# A minibinder for a PqqD family protein

The target is the PqqD family protein of the HPr-rel-A system, from Actinomycetes.

Target sequence: MTLRPRAQVTMTRADDGMVVLDERTGRYWQLNHSAAYMLERLVDGDTVDQVAEHVAASAGVDTADVRSDVDAFIGRLRHAGLIAE

Starting binder: MRRPEVFIFEREEDAKRKRRELKSQGISTVLFRIRRNGRIVFVVIALPPAPEDDPISYLGEYELEQ

Predicted starting complex, target first:
């Protein structure tokens, strides 16, 4: 599936991650370096499995553990109202 | 960790100057160009260090009303 930020959401890189701004509510969040990478890959069309495999290989950890982290991350983005379904 | 600080400017040059000042102190920043009440304003946010173990942190809400 392809993740799409909602139309009012602006993503801007910071030195050590990303800030996501919801212009409709004025709320903003900070994403750490790993989260910024994951979000950019998912928006670019990578699947959850592809992101999990790449991150796991880079960090030297189990893909299944990273997959769980990616799924939780997406859930948090959805709960915050930052992505369209 | 340091709390985020929000600086709002009407001129982009002033916002860029604030960003340079903060960066010289080792503080991460972002700059947003937003429309507010028919005007363009420039928002600079001074960021705390991003937590390695928390992928997404709610930082706050900037003012929407005027």
């Amino acid at each position: 599936m392809t993740l799409r930020p909602r139309a009012q959401v602006t993503m801007t890189r910071a030195d050590d991650g990303m800030v996501v701004l919801d212009e409709r509510t004025g709320r903003y969040w900070q994403l750490n370096h790993s989260a910024a990478y994951m979000l950019e890959r998912l928006v670019d069309g990578d699947t959850v499995d592809q992101v999990a495999e790449h991150v796991a290989a880079s960090a030297g950890v189990d893909t299944a553990d990273v997959r769980s982290d990616v799924d939780a991350f997406i859930g948090r983005l959805r709960h915050a109202g930052l992505i369209a379904e | 960790m340091r709390r985020p600080e929000v600086f709002i400017f009407e001129r982009e040059e002033d916002a860029k100057r604030k960003r340079r000042e903060l960066k010289s102190q080792g503080i991460s920043t972002v700059l947003f160009r937003i429309r507010r009440n028919g005007r363009i304003v420039f928002v600079v946010i001074a960021l705390p260090p991003a937590p390695e173990d928390d992928p997404i942190s709610y930082l706050g809400e900037y003012e929407l009303e005027q």

All structures and binding effects described here come from prediction, not from laboratory measurement.

## Step 1: Valine 30 to leucine, proline 48 to phenylalanine

Versus the incumbent (the best design so far, here the starting binder), this variant is predicted to be far weaker. Binder Val30 originally rests against target Thr12, Ala14 and Val19, while the Pro48 backbone hydrogen-bonds to target Gln30. The variant has no reliable pose, so its contacts cannot be read. Either larger side chain might crowd the interface.

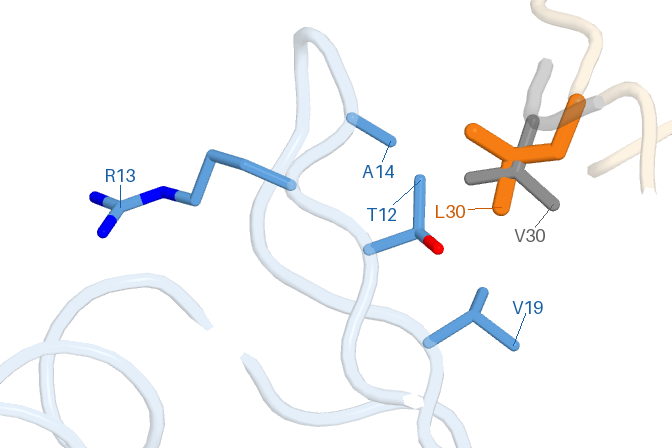
Valine 30 to leucine beside target Thr12, Arg13, Ala14 and Val19, with the old side chain gray, the new one orange and target residues blue. Each close-up shows one of several predicted models, with close polar atoms joined by dashes; the text counts only contacts that most of the models share.

## Step 2: Tyrosine 62 to glutamine, leucine 64 to isoleucine

With these changes, the binder is expected to track the incumbent closely, and neither is kept. Gln62 gives up tyrosine's packing on target Leu21 and Gly26, but retains the backbone bond to Gly26 and contact with target Tyr28. Ile64 settles against Gly26, perhaps compensating.

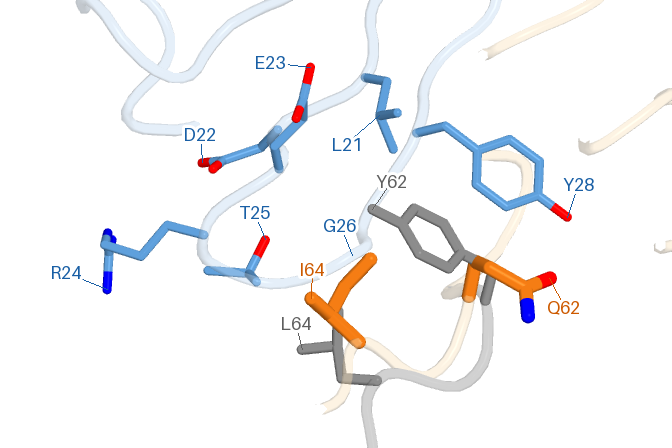
Tyrosine 62 to glutamine and leucine 64 to isoleucine near target Leu21, Gly26 and Tyr28.

## Step 3: Arginine 3 to glutamate, serine 57 to glycine, leucine 59 to alanine

Against the incumbent, these changes are predicted to make a better binder, and all three carry forward. Position 3 has no lasting target contact either way, and Gly57 keeps serine's backbone bond to target Gln30. Ala59 still touches target Trp29 but loses leucine's hold on Tyr28 and Gln30. Elsewhere, binder Pro4 gains target Tyr28 and binder Ser28 gains target Asp15. Smaller residues may let the chain reseat, though no single change can be credited.

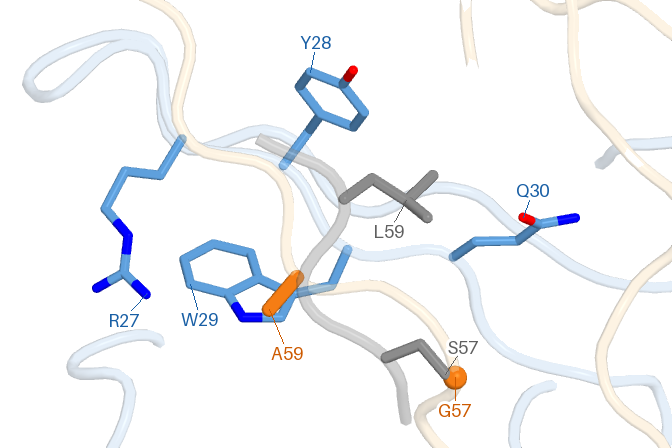
Leucine 59 to alanine and serine 57 to glycine along target Arg27 to Gln30.

## Step 4: Valine 6 to threonine, isoleucine 45 to valine, tyrosine 58 to tryptophan

Given these changes, the variant is expected to fall short of the incumbent. Thr6 and Val45 still meet target Tyr28, but offer its ring less hydrocarbon surface. Trp58 lies against target Arg27 and Trp29, without tyrosine's backbone bond to Gln30. Either effect could be responsible.

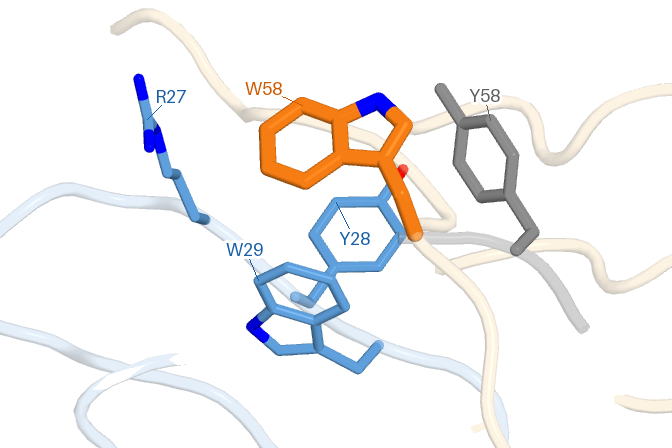
Tyrosine 58 to tryptophan beside target Arg27, Tyr28 and Trp29.

## Step 5: Isoleucine 56 to lysine, tyrosine 62 to arginine

This pair is predicted to bind more loosely. Binder Ile56 nestles against target Trp29, Phe73 and Arg76, whereas Lys56 only grazes Asp69 and Arg76. Arg62 stays on target Tyr28, its backbone bond moving there from Gly26. A charged side chain probably suits the largely hydrophobic patch at position 56 poorly.

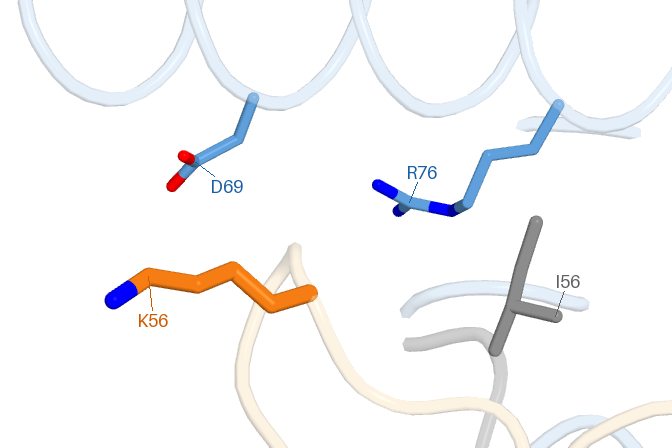
Isoleucine 56 to lysine near target Asp69 and Arg76, with the old binder laid onto the new pose.

## Step 6: Lysine 16 to glutamate, threonine 29 to asparagine

The model favors this variant as the stronger binder, and it becomes the incumbent. Neither new residue holds a target contact, although Thr29 brushed target Ala14. Farther away, binder Gly57 pairs its backbone with target Asn32, Tyr58 hydrogen-bonds to target Trp29, and Pro55 reaches target Asp69. The effect appears indirect.

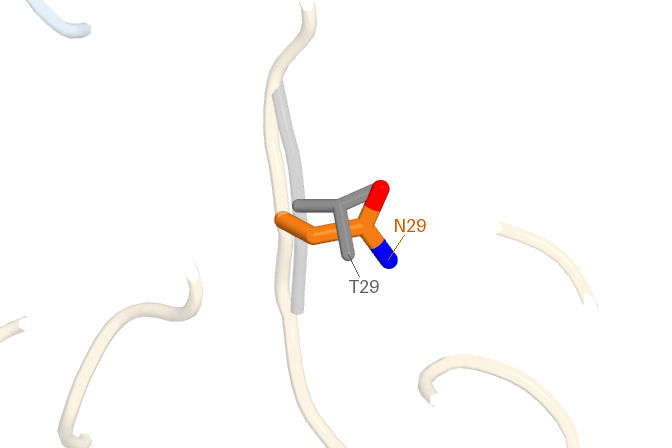
Threonine 29 to asparagine, with no target residue close enough to draw.

## Step 7: Glycine 57 to arginine

With arginine here, the binder is expected to underperform the incumbent by a wide margin. Gly57 bonds to target Asn32, but Arg57 bonds to Gln30 in a shifted pose. The binder's contacts with target Asp69 and the Tyr58 bond to Trp29 disappear. Glycine's small size or backbone freedom probably permits the incumbent's arrangement.

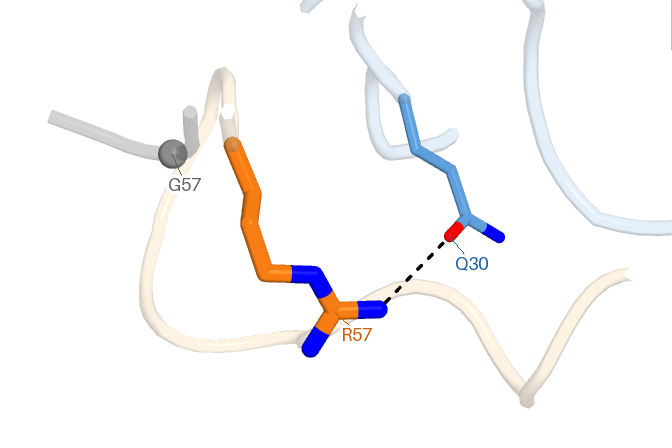
Glycine 57 to arginine beside target Gln30, with the old binder laid onto the new pose.

## Step 8: Proline 48 to arginine, glutamate 61 to arginine

These changes are predicted to leave a much poorer binder. Arg48 keeps the backbone hydrogen bond to target Gln30 but loses proline's packing. Binder Glu61 forms a salt bridge with target Arg27 and contacts Trp29, while Arg61 merely lies against Arg27, and the pose shifts. Turning a charge pair into like charges is a plausible cause.

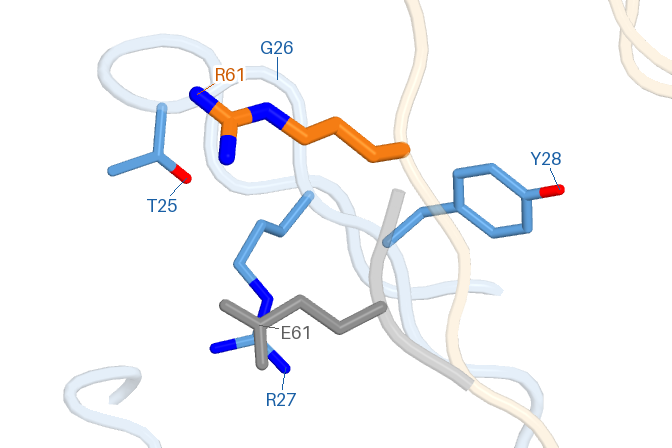
Glutamate 61 to arginine near target Arg27 and Tyr28, with the old binder laid onto the new pose.

## Step 9: Tyrosine 58 to phenylalanine, alanine 59 to methionine

Given this pair, the variant is expected to surpass the incumbent, and both changes are kept. Phe58 forfeits tyrosine's hydrogen bond to target Trp29 but extends its packing from Trp29 and Arg76 to Leu31 and Phe73. Met59 loses alanine's backbone bond to target Gln30, still touches Gln30 and Leu31, and adds Asn32. Fuller nonpolar burial seems to outweigh the lost bonds.

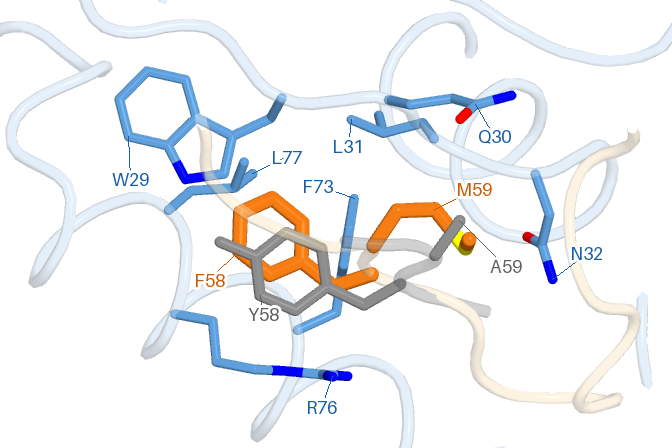
Tyrosine 58 to phenylalanine and alanine 59 to methionine among target Trp29, Gln30, Leu31, Asn32, Phe73 and Arg76.

## Step 10: Proline 4 to phenylalanine, proline 55 to leucine

Here the prediction is for far looser binding. Phe4 meets target Tyr28, as proline does. Pro55 only skims target Ser34 and Asp69, whereas Leu55 reaches Ala35, Met38 and Phe73 and bonds to the Asn32 backbone. However, binder Leu47 and Pro48 stop packing against target Gln30. Losing two rigid prolines may cost more than the new contacts repay.

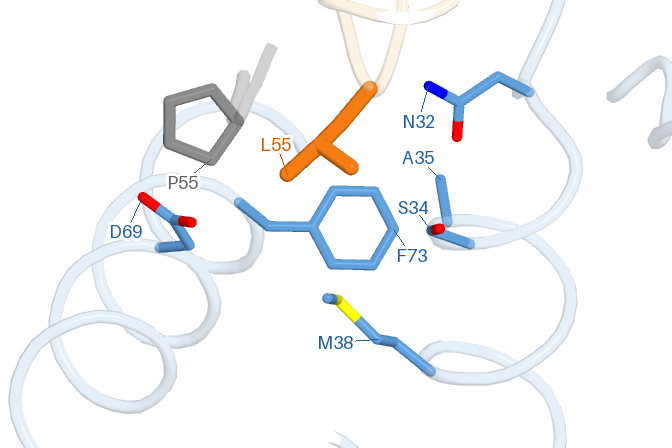
Proline 55 to leucine near target Asn32, Ala35, Met38 and Phe73, with the old binder laid onto the new pose.

## Step 11: Proline 51 to lysine

Versus the incumbent, this variant is predicted to be about equally good, and it is not adopted. Both residues hydrogen-bond to target Asn32 through the backbone, which probably makes the side chain unimportant.

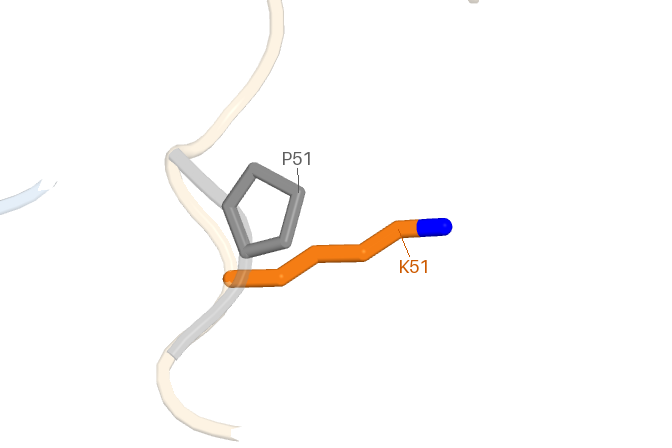
Proline 51 to lysine, with no target residue close enough to draw.

## Step 12: Serine 28 to lysine, glycine 60 to tryptophan

With both changes, modelled binding stays close to the incumbent's, and neither is kept. Lys28 replaces serine's hydrogen bond to target Asp15 with a salt bridge. Trp60 preserves the backbone bond to target Gln30 and adds packing on Gln30 and Asn32. Binder Leu47 and Ala50 lose contacts with those same residues, suggesting an even trade.

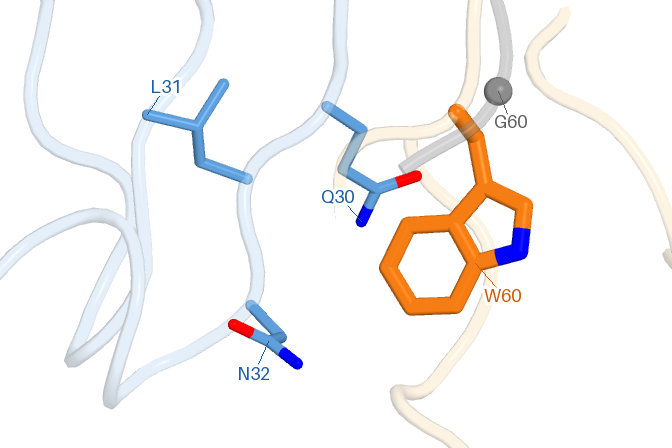
Glycine 60 to tryptophan beside target Gln30, Leu31 and Asn32.

## Step 13: Valine 30 to glutamine

This change is predicted to leave a far poorer binder. The glutamine retains valine's contacts with target Thr12, Ala14 and Val19 and adds a hydrogen bond to the Arg13 backbone, but binder Ser28, Pro48 and Ala50 each lose a contact. Together with the leucine of step 1, this suggests a site that prefers a short, branched side chain.

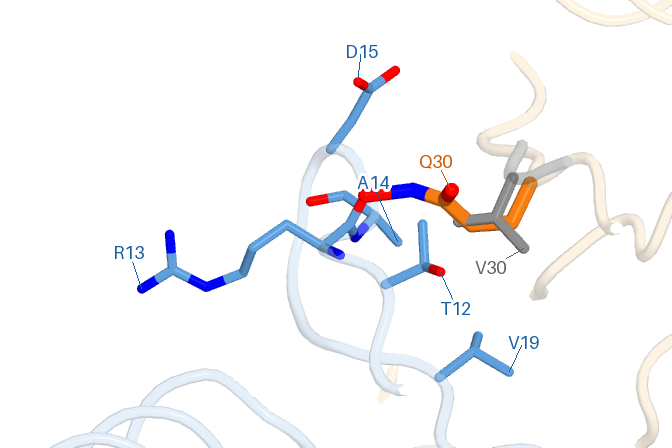
Valine 30 to glutamine against target Thr12, Arg13, Ala14 and Val19.

## Step 14: Glutamate 61 to phenylalanine

Given phenylalanine, the variant is expected to fall far short of the incumbent. The ring lies against target Arg27, but the salt bridge and the Trp29 contact vanish, and binder Gly60 loses its backbone bond to target Gln30. This isolated change supports the inference from step 8 that the negative charge matters.

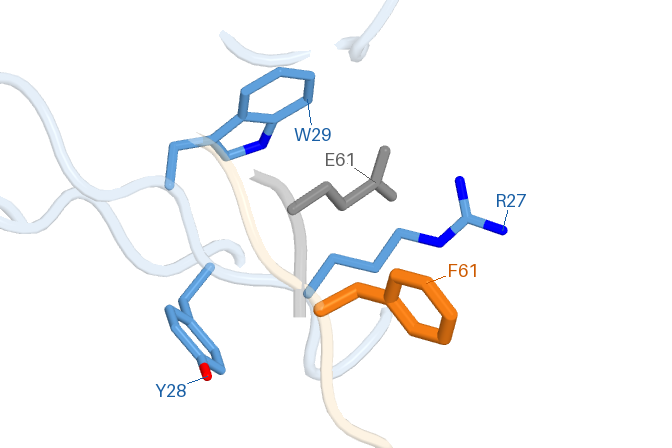
Glutamate 61 to phenylalanine beside target Arg27, Tyr28 and Trp29.

## Step 15: Arginine 35 to histidine, tyrosine 62 to glutamate

These changes are predicted to loosen binding greatly. His35 loses arginine's faint contact with target Glu23. Glu62 gives up tyrosine's packing and backbone bond with target Tyr28, pairing with Gly26 instead as the pose shifts. The binder's last strand may have lost an anchor.

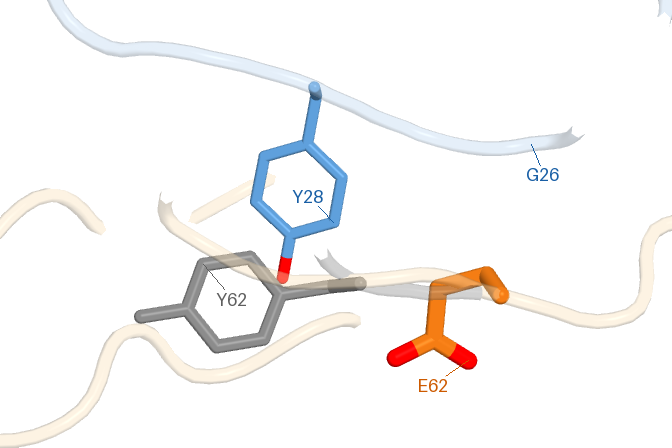
Tyrosine 62 to glutamate near target Gly26 and Tyr28, with the old binder laid onto the new pose.

## Step 16: Leucine 31 to valine, tyrosine 62 to arginine

Versus the incumbent, this variant is computed to be much weaker. Binder position 31 scarcely reaches target Thr12 with either residue. Arg62 still touches target Tyr28 but loses the backbone bond. Arginine here also accompanies a predicted decline in step 5, though it is never tested alone.

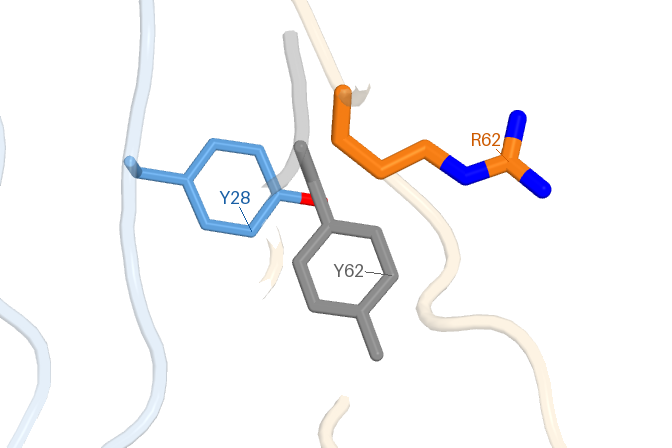
Tyrosine 62 to arginine beside target Tyr28.

## Step 17: Aspartate 54 to proline

With proline included, the binder is expected to outbind the incumbent and takes its place. Neither residue holds a target contact. Nearby, binder Pro55 gains a backbone hydrogen bond to target Asn32, and Ile56 reaches target Val55. Proline restricts backbone rotation and may hold this loop in a favorable shape.

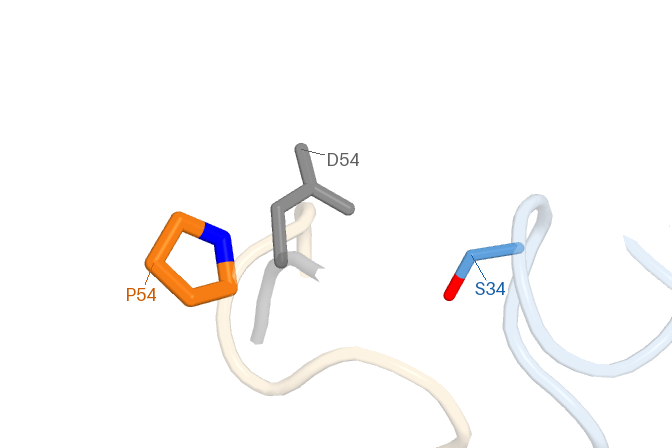
Aspartate 54 to proline near target Ser34.

## Step 18: Isoleucine 34 to valine, isoleucine 45 to glutamine, tyrosine 62 to phenylalanine

Against the incumbent, these changes are predicted to leave a much poorer binder. Val34 loses isoleucine's contact with target Glu23. Phe62 keeps tyrosine's hold on target Tyr28 and adds Gln30. Gln45, unlike isoleucine, hardly meets Tyr28, and binder Pro4 and Val6 lose it too. Disruption of this nonpolar cluster is a likely cause.

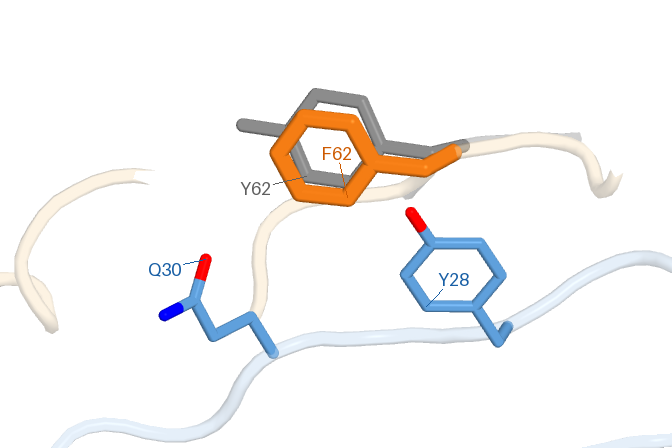
Tyrosine 62 to phenylalanine beside target Tyr28 and Gln30.

## The resulting design

The best design is that of step 17, predicted to bind far better than the start, with a confidently modelled interface. It carries Glu3, Glu16, Asn29, Pro54, Gly57, Phe58 and Met59.

Final binder: MREPEVFIFEREEDAERKRRELKSQGISNVLFRIRRNGRIVFVVIALPPAPEDPPIGFMGEYELEQ

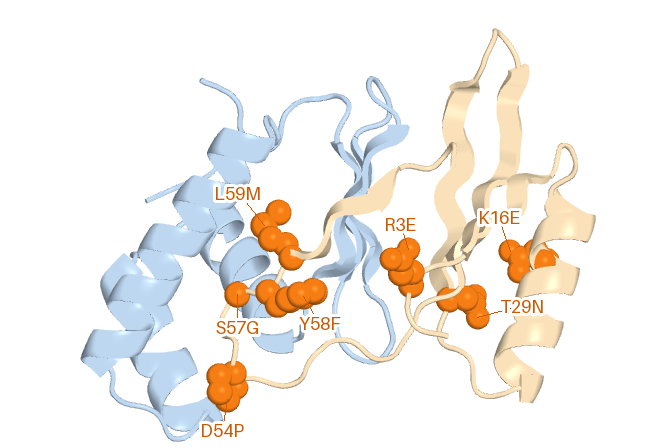
The final complex, with the target pale blue, the binder pale orange and side chains that differ from the start as orange spheres.

## What the target asks of a binder

The predictions favor a binder that pairs its backbone with the target's strand. In the final model, binder Phe58, Gly60, Tyr62 and Leu64 bond to target Asn32, Gln30, Tyr28 and Gly26, respectively.

Nonpolar side chains are favored around this pairing. Binder Pro4, Val6, Ile45 and Tyr62 surround target Tyr28, while Val30 and Phe32 cover target Thr12 and Val19. The patch at target Trp29, Leu31, Phe73 and Arg76 is occupied by Ile56 early on, later by Phe58 and finally by Met59. The strand's register therefore varies, but a hydrophobic occupant recurs.

The models also favor glutamate at binder position 61 opposite target Arg27, glycine at 57 and proline at 54. They disfavor longer side chains at 30, arginine at 57 and loss of the acid at 61. Less certainly, because other changes accompany them, they disfavor polar residues at 45 and charged ones at 56 or 62. Added contacts alone do not ensure better predicted binding, since they can come at the expense of existing ones.